# Tuning an antibody against a Xanthomonas LprI-like protein

The target is a lysozyme inhibitor LprI-like N-terminal domain-containing protein from Xanthomonas.

Target sequence: MRYILLILTLLGCPALQAAPRCFNPATTAESNACWNDEVGLSQDRLTDYLTAARERAMTVLNVPAEAFDNAQAAWTRYKDLQCGNVRKQWGNATVGPAKAASCIVDLNDQRSHDLWKHYLTYVDRTPSIRPEPALRSGK

Starting antibody Fv, with heavy and light chains each numbered sequentially: VH: QVQLVQSGAEVKKPGASVKVSCKAFGYTFEDYHMHWVRQAPGQGLEWVGWIRPYFDITRYAQKFQGRVTMTRDTSISTAYMELSRLRSDDTAVYYCARETPGSLTSLDSWGQGTMVTVSS VL: DIQMTQSPSSVSASVGDRVTIACQASQYIRRALNWYQQRPGKAPQLLIYAAYSLASGVPSRFSGSGSGTDFTLTINSLQPEDFATYYCQQGRKSPLTFGGGTKLEIK

Predicted structure:
């Protein structure tokens, strides 16, 4: 009697698929609205990692709230300037707003990952406090 | 000192539009999200949306999507909220509020509010 | 959307009393919970952010506690200026949402 190996793909939390939502808009206005929405979603995820990282920084890692907040404020300023430069390089091109929004999403995602790495992991193999945040696909 | 000063009260008829202004003082206007929150008479607080002034990027609550537009003029440190196709249930005080830097989406400075009355 | 439920909707108390106001989130928000005070005819003012951190200039008789879904605001030794409406607000995700408010009245 042969046993049938049932591969039960339990519950892949679907990877966040930002790129398919914005790949084939019918118009530039739809593309810009889609990317504006993705900025908001990436900001929501960043806030989630900020909340967890700030708590651990203050309570476990001896990083005062002010020092944590100052670093985040400086990073936010950097993001504005960097993605502002991306926006400038596209001039009046109708794709320009989408390129700036993609820059912002990429930096938000990278920041979420950096916060995870620095505040929400352990130097040994203890599982991290939060999942490693995925970087968006569909570059 | 951070201060947000809003435009004066408005009386509008149903179907009209209103544009409320919020002038910022005492901080770098471009560096902070500006939120808009409304309060109907005798009611609680309802979030309308935010703008990031540096980029003119916005996020709106779903119930206002398609009727609200948030803009700014960075040269005069002023944010705007325009609400179109007004209905009587849009009667409220509309507040601008600055997001707390560096964390957790709290609103640390509020304008004085602008009463918008929509009546036939 | 994350719904925020406050209780009680109103409370009567005397100067010098201790009052506790509850706020519950419909989803886990860690400590992304803010409290506002609104005096009659005035704009709201940030009172507490990140569940327990006092905003600038807020007296130490105010304190916040909680994590996850259940939060409290405590006012020790009520003063006449504390009679106002109090709102909680979650800051974890858009749309930002507020509790229905708790009106604190003088007895």
């Amino acid at each position: 009697m042969r046993y049938i190996l049932l591969i039960l793909t339990l519950l892949g939390c679907p990877a966040l698929q930002a790129a398919p939502r914005c790949f084939n808009p019918a118009t530039t206005a739809e593309s810009n609205a889609c990317w504006n929405d993705e900025v908001g979603l990436s900001q929501d995820r960043l806030t989630d990692y900020l909340t967890a990282a700030r708590e651990r920084a203050m309570t476990v890692l001896n990083v005062p709230a002010e020092a944590f907040d100052n670093a985040q404020a400086a990073w936010t300023r950097y993001k504005d300037l960097q993605c502002g430069n991306v926006r400038k390089q596209w001039g009046n091109a109708t794709v320009g707003p989408a390129k700036a929004a993609s820059c912002i999403v990429d930096l938000n995602d990278q920041r979420s990952h950096d916060l995870w790495k620095h505040y929400l992991t352990y130097v040994d193999r203890t599982p991290s406090i939060r999942p490693e945040p995925a970087l968006r696909s569909g570059k | 000192q951070v201060q947000l000063v809003q435009s004066g009260a408005e009386v509008k008829k149903p179907g009209a539009s209103v544009k409320v202004s919020c002038k910022a003082f005492g901080y770098t206007f471009e560096d902070y999200h500006m939120h808009w929150v409304r309060q109907a008479p005798g009611q609680g607080l309802e979030w309308v949306g935010w703008i990031r002034p540096y980029f003119d990027i916005t996020r709106y609550a779903q119930k206002f999507q398609g009727r609200v537009t948030m803009t700014r003029d960075t040269s005069i440190s002023t944010a705007y909220m325009e609400l179109s196709r007004l209905r009587s249930d849009d009667t409220a005080v509309y507040y601008c509020a600055r997001e707390t830097p560096g964390s957790l989406t709290s609103l640390d400075s509020w304008g004085q509010g602008t009463m918008v009355t929509v009546s036939s | 959307d994350i719904q925020m439920t406050q209780s009680p909707s109103s409370v009567s108390a005397s100067v010098g009393d201790r009052v506790t106001i509850a706020c519950q989130a419909s989803q886990y928000i860690r400590r992304a919970l803010n409290w506002y005070q609104q005096r009659p005819g005035k704009a709201p003012q940030l009172l507490i952010y990140a569940a327990y951190s006092l905003a600038s200039g807020v007296p130490s008789r105010f304190s916040g506690s909680g994590s996850g879904t259940d939060f409290t605001l405590t006012i020790n030794s009520l003063q006449p200026e504390d009679f106002a409406t109090y709102y909680c607000q979650q800051g974890r995700k858009s749309p930002l949402t507020f509790g229905g408010g708790t009106k604190l009245e003088i007895k």

Every structure and binding effect here is a model's prediction, not a measurement.

## The light chain at target D44

The first variant, light S94V, is predicted to diminish binding. This CDR-L3 residue hydrogen-bonds to target D44 through its backbone, and valine keeps that bond, so the contacts do not explain the loss. A small polar side chain may simply be a better neighbor for a carboxylate than a branched, greasy one.

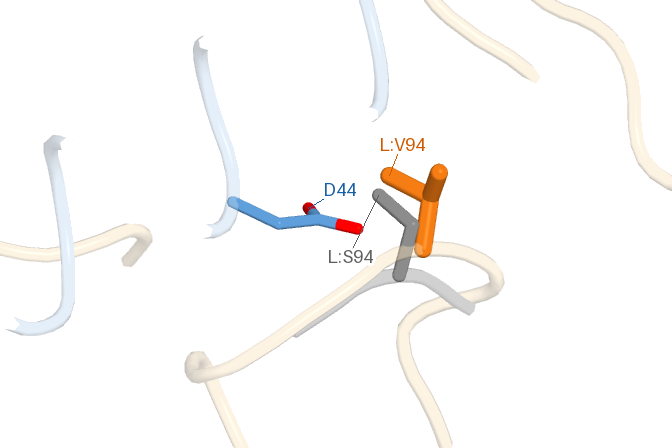
Light S94V beside target D44, with the old side chain in gray, the new one in orange and the target in blue. Only one of the repeated predictions is pictured each time, with dashes for its possible hydrogen bonds; a bond that most other predictions lack is treated as absent in the text.

## The heavy loops and their light-chain neighbors

Combining heavy Y54K in CDR-H2 with heavy S103Y in CDR-H3 is predicted to destabilize the complex severely. Originally, heavy Y54 rests against target D80 and L81, while heavy S103 grazes target R54 and D69. After the edits, the model cannot place the antibody reliably. Losing a ring at one site or crowding the other could be responsible.

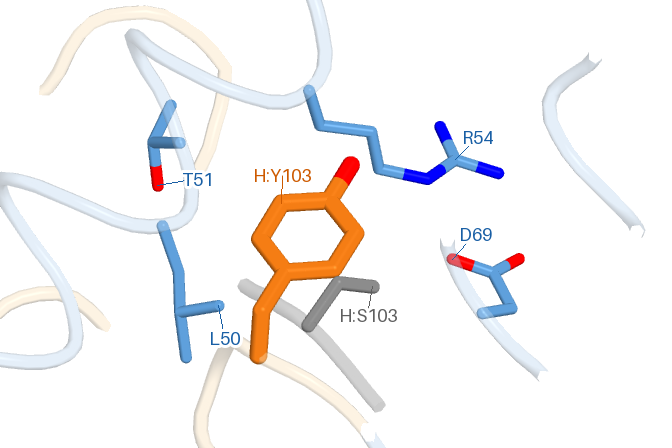
Heavy S103Y with target L50, T51, R54 and D69.

With heavy L104S and light Y49D, the antibody is less likely to bind, by the model. Heavy L104 in CDR-H3 lies against target T51, a contact the shorter serine loses. Light position 49, in the framework, only brushes target R54 either way, so the new acid earns no salt bridge. Heavy S103 now meets target R54 and light R30 pairs with target E55, but these gains apparently fall short. The starting design stays.

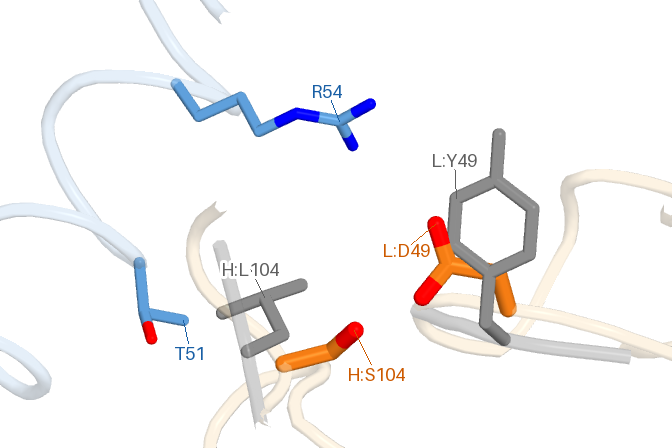
Heavy L104S and light Y49D near target T51 and R54.

Heavy E99Q and heavy S103A, both in CDR-H3, are together predicted to boost binding. Where serine only skimmed the surface, heavy A103 nestles against target L50, F68 and Q72. A methyl group plausibly suits this partly hydrophobic patch because it has no hydroxyl to strip of water. Heavy position 99 makes no lasting target contact before or after, though removing its charge could help indirectly. The credit cannot be divided, and both edits carry forward.

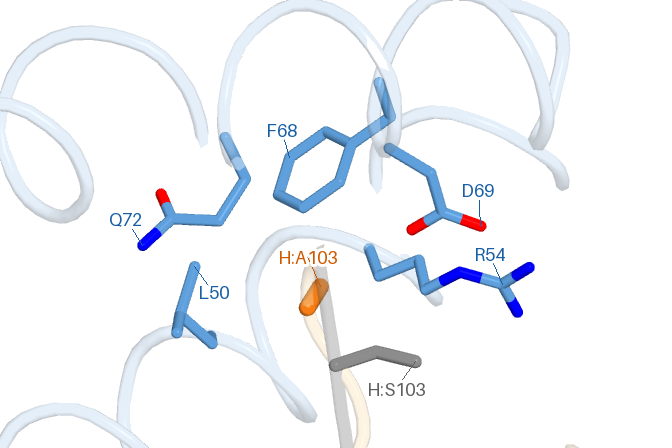
Heavy S103A among target L50, R54, F68, D69 and Q72.

Adding heavy Y54M and light R31Y to the best design so far is predicted to diminish binding. Methionine keeps the contact with target D80. In CDR-L1, light R31 had only glancing contact with target E55, M58 and T59, whereas tyrosine leans on E55. Heavy I57 also reaches target A101, and light R30 gains a salt bridge to target E55. However, heavy A103 leaves target L50 and F68, and heavy L104 leaves target R54, suggesting that a loosened CDR-H3 outweighs the gains.

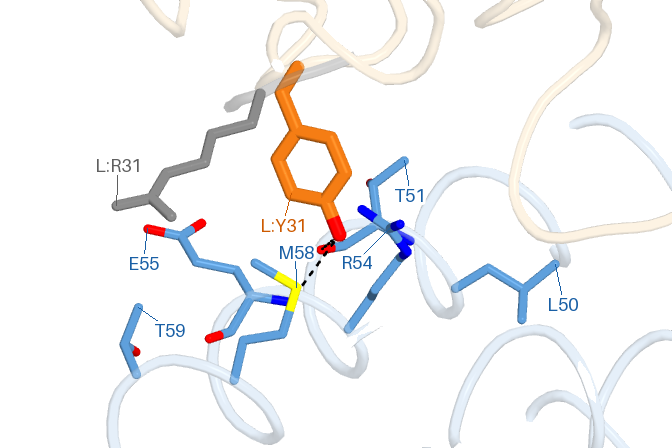
Light R31Y with target residues including E55, M58 and T59.

Pairing light R31Y with the reversal heavy A103S is predicted to destabilize the complex. Serine stays against target L50 and F68, loses target Q72, and hydrogen-bonds to target R54 and D69. The tyrosine lies along target T51, R54 and E55 and bonds to the target backbone. These contacts look attractive and do not account for the result, although a hydrogen bond may only repay the cost of taking its partners out of water. Neither edit is kept.

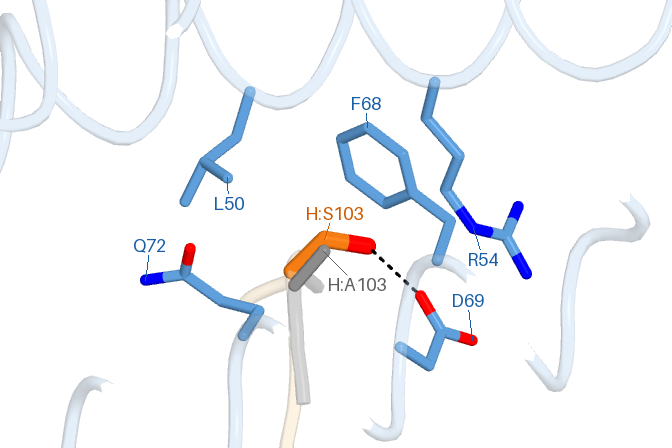
Heavy A103S among target L50, R54, F68, D69 and Q72.

## CDR-H2, from target D80 to N36

A variant carrying heavy F55T and light Y52N is far less likely to bind, by the model. The heavy F55 ring covers target D80, C83, G84 and I104, while threonine merely grazes target L81. In CDR-L2, asparagine gives up the tyrosine's faint touch on target M58, and the antibody as a whole docks differently. Losing the broad nonpolar face of phenylalanine seems the likelier cause, though neither edit is tested alone.

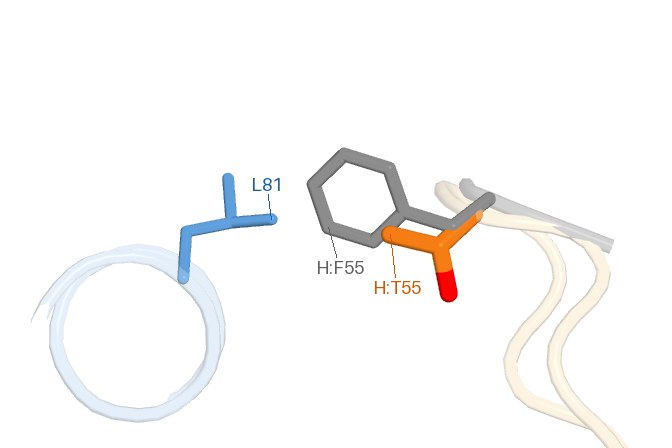
Heavy F55T near target L81, with the old binder laid onto the new pose.

Heavy Y54K with heavy T58I is predicted to diminish binding sharply. Beforehand, heavy Y54 sits against target D80 and the backbone of heavy T58 bonds to target N36. Afterward, there is no trustworthy arrangement to inspect. Both variants containing heavy Y54K end this way, which casts suspicion on the lysine: a nearby acid does not guarantee that a positive charge can replace a packing side chain.

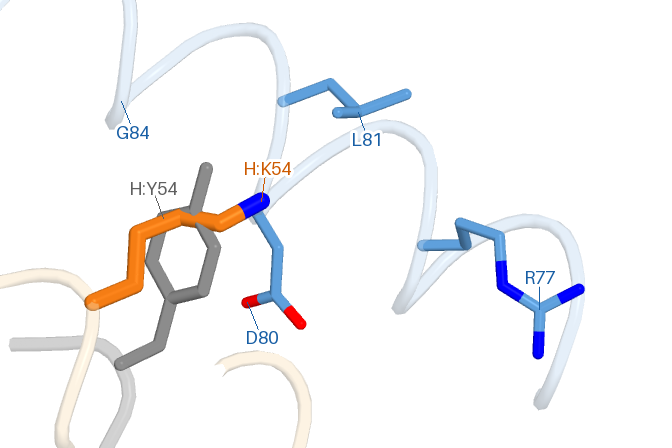
Heavy Y54K with target R77, D80, L81 and G84.

On its own, heavy I57F is predicted to stabilize the complex. Isoleucine touches target V39, whereas phenylalanine spans target V39 and A101, and neighboring heavy T58 gains a hydrogen bond to target N36. The larger ring probably fills this hydrophobic patch more fully and helps seat the loop. It joins heavy E99Q and S103A in the best design so far.

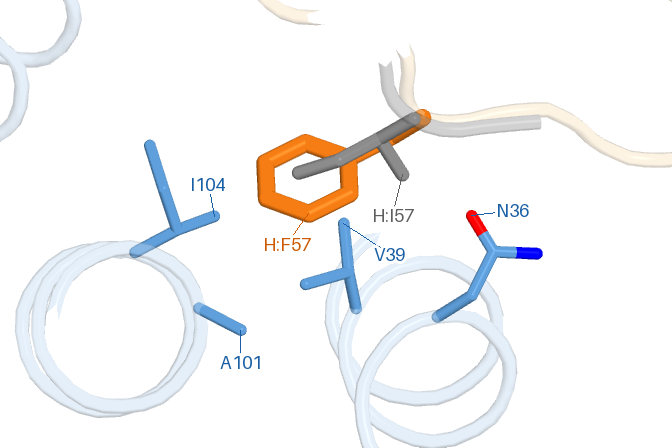
Heavy I57F among target N36, V39, A101 and I104.

## Charged contacts on both chains

Light R92Y leaves predicted binding essentially unchanged. This CDR-L3 arginine forms a salt bridge with target D48 but also sits near the positive target R130. Tyrosine instead hydrogen-bonds to target D48 and rests against it and target T51, while heavy F57 reaches target I104. Added packing and reduced repulsion may just balance the lost ion pair. The arginine stays.

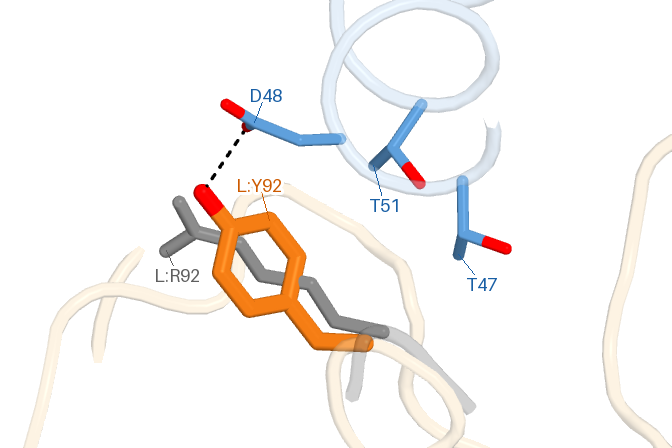
Light R92Y beside target T47, D48 and T51.

With heavy D31S and heavy G102K, the antibody is about as likely to bind as before, by the model. In CDR-H1, serine gives up the aspartate's salt bridge to target R77 but escapes the like charge of target D80. In CDR-H3, lysine lies against target D69, which glycine hardly reached, and heavy F57 adds contact with target N36 and I104. The changes may cancel out, and neither edit is retained.

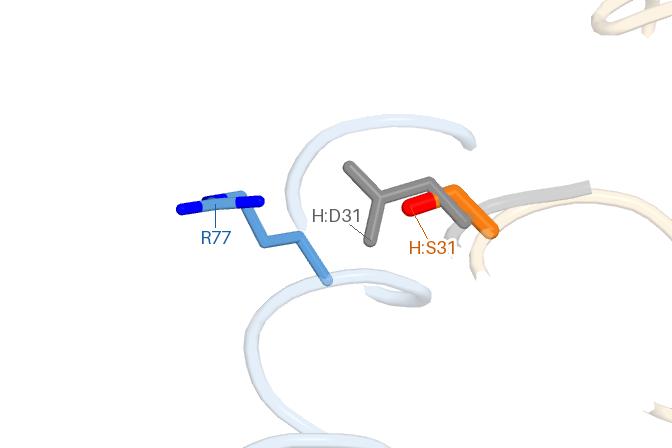
Heavy D31S beside target R77.

Light R30Y and light L96F are jointly predicted to boost binding. In CDR-L1, tyrosine preserves the arginine's packing against target T51, A52 and E55, shedding both a salt bridge to target D48 and a likely repulsion from target R130. In CDR-L3, phenylalanine reaches target T47, where leucine had no consistent contact. Heavy F57 also extends to target N36 and I104, and heavy R59 pairs with target D37. Either ring could be improving the overall fit, and both carry forward.

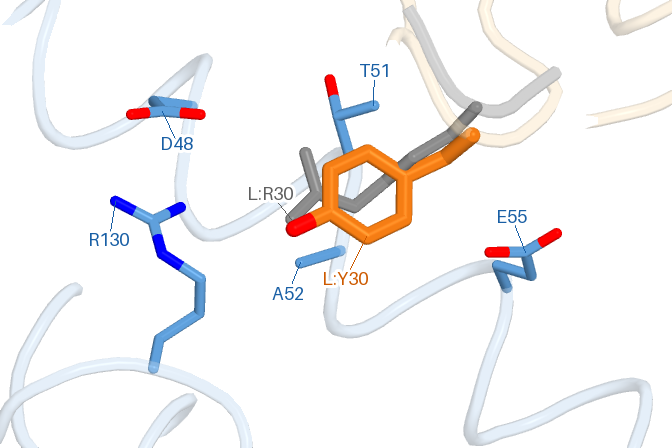
Light R30Y with target D48, T51, A52, E55 and R130.

Back in CDR-H2, heavy R52K with heavy R59A is predicted to destabilize the complex greatly. Lysine keeps the salt bridge to target D80 but comes close to the positive target K79. Alanine loses heavy R59's salt bridges to target D37 and D44 and its contact with target G40. The antibody shifts, gaining contacts around target R77, D80 and G84 while heavy W50 leaves target Q43 and heavy F57 leaves target N36. Heavy R59 looks like an anchor, though the lysine may share the blame.

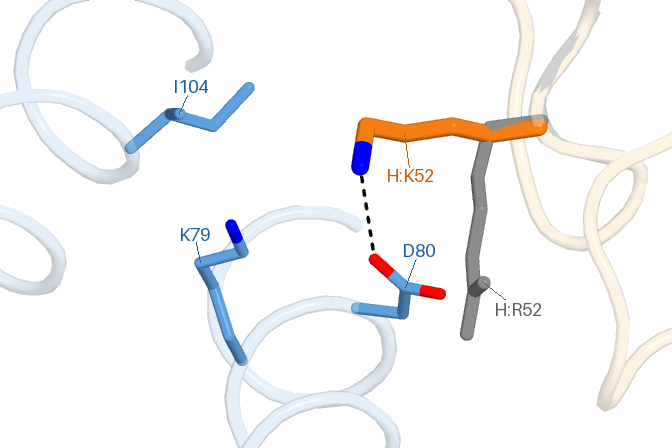
Heavy R52K near target K79, D80 and I104, with the old binder superimposed on the new pose.

Light Y30G with light S94V is predicted to diminish binding. Glycine removes the ring that lay across target T51, A52 and E55, leaving only a faint touch on E55. Valine still meets target D44 but lacks the hydrogen bond that serine makes. Heavy R59 also loses target D37, and light F96 loses target T47. Since light S94V was unfavorable alone, the loss cannot be pinned on glycine.

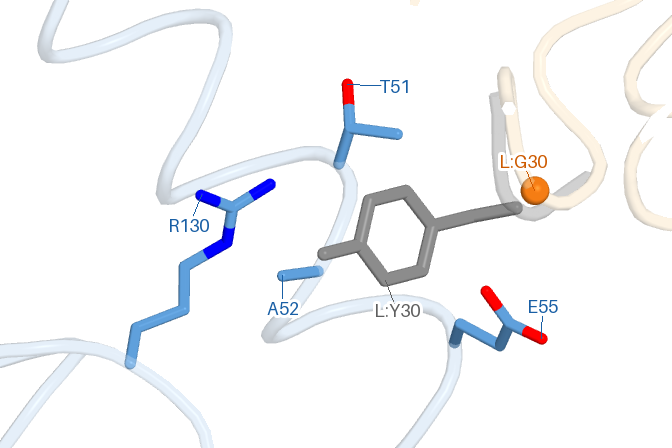
Light Y30G with target T51, A52, E55 and R130.

## The whole interface

The best design overall carries heavy I57F, E99Q and S103A with light R30Y and L96F. By the model, it is far more likely to bind than the starting antibody, and its interface is predicted with confidence.

Final sequence: VH: QVQLVQSGAEVKKPGASVKVSCKAFGYTFEDYHMHWVRQAPGQGLEWVGWIRPYFDFTRYAQKFQGRVTMTRDTSISTAYMELSRLRSDDTAVYYCARQTPGALTSLDSWGQGTMVTVSS VL: DIQMTQSPSSVSASVGDRVTIACQASQYIYRALNWYQQRPGKAPQLLIYAAYSLASGVPSRFSGSGSGTDFTLTINSLQPEDFATYYCQQGRKSPFTFGGGTKLEIK

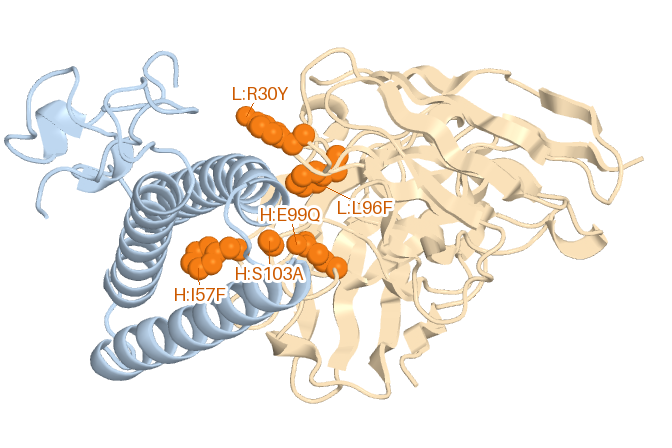
The final complex, with the target in pale blue, the binder in pale orange and side chains that differ from the start as orange spheres.

The predictions favor a CDR-H2 that combines rings with arginines. Heavy Y54 and F55 cover the surface around target D80, and heavy F57, the only edit shown to help by itself, covers target V39, A101 and I104. Heavy R52 pairs with target D80, and heavy R59 with target D37 and D44.

Elsewhere, mostly on the evidence of paired edits, they favor a small nonpolar residue at heavy 103 against target L50 and F68, a leucine at heavy 104, and aromatics at light 30 and 96 along the target helix from T47 to E55. Light 94 does better with serine than valine beside target D44. Salt bridges that sit near a like charge, as at heavy 31 and light 92, appear replaceable.

The model argues against lysine at heavy 54 and tyrosine at light 31, each unfavorable in both pairings tried. It also disfavors variants that trim heavy F55, R59 or L104, or light Y30, down to small residues.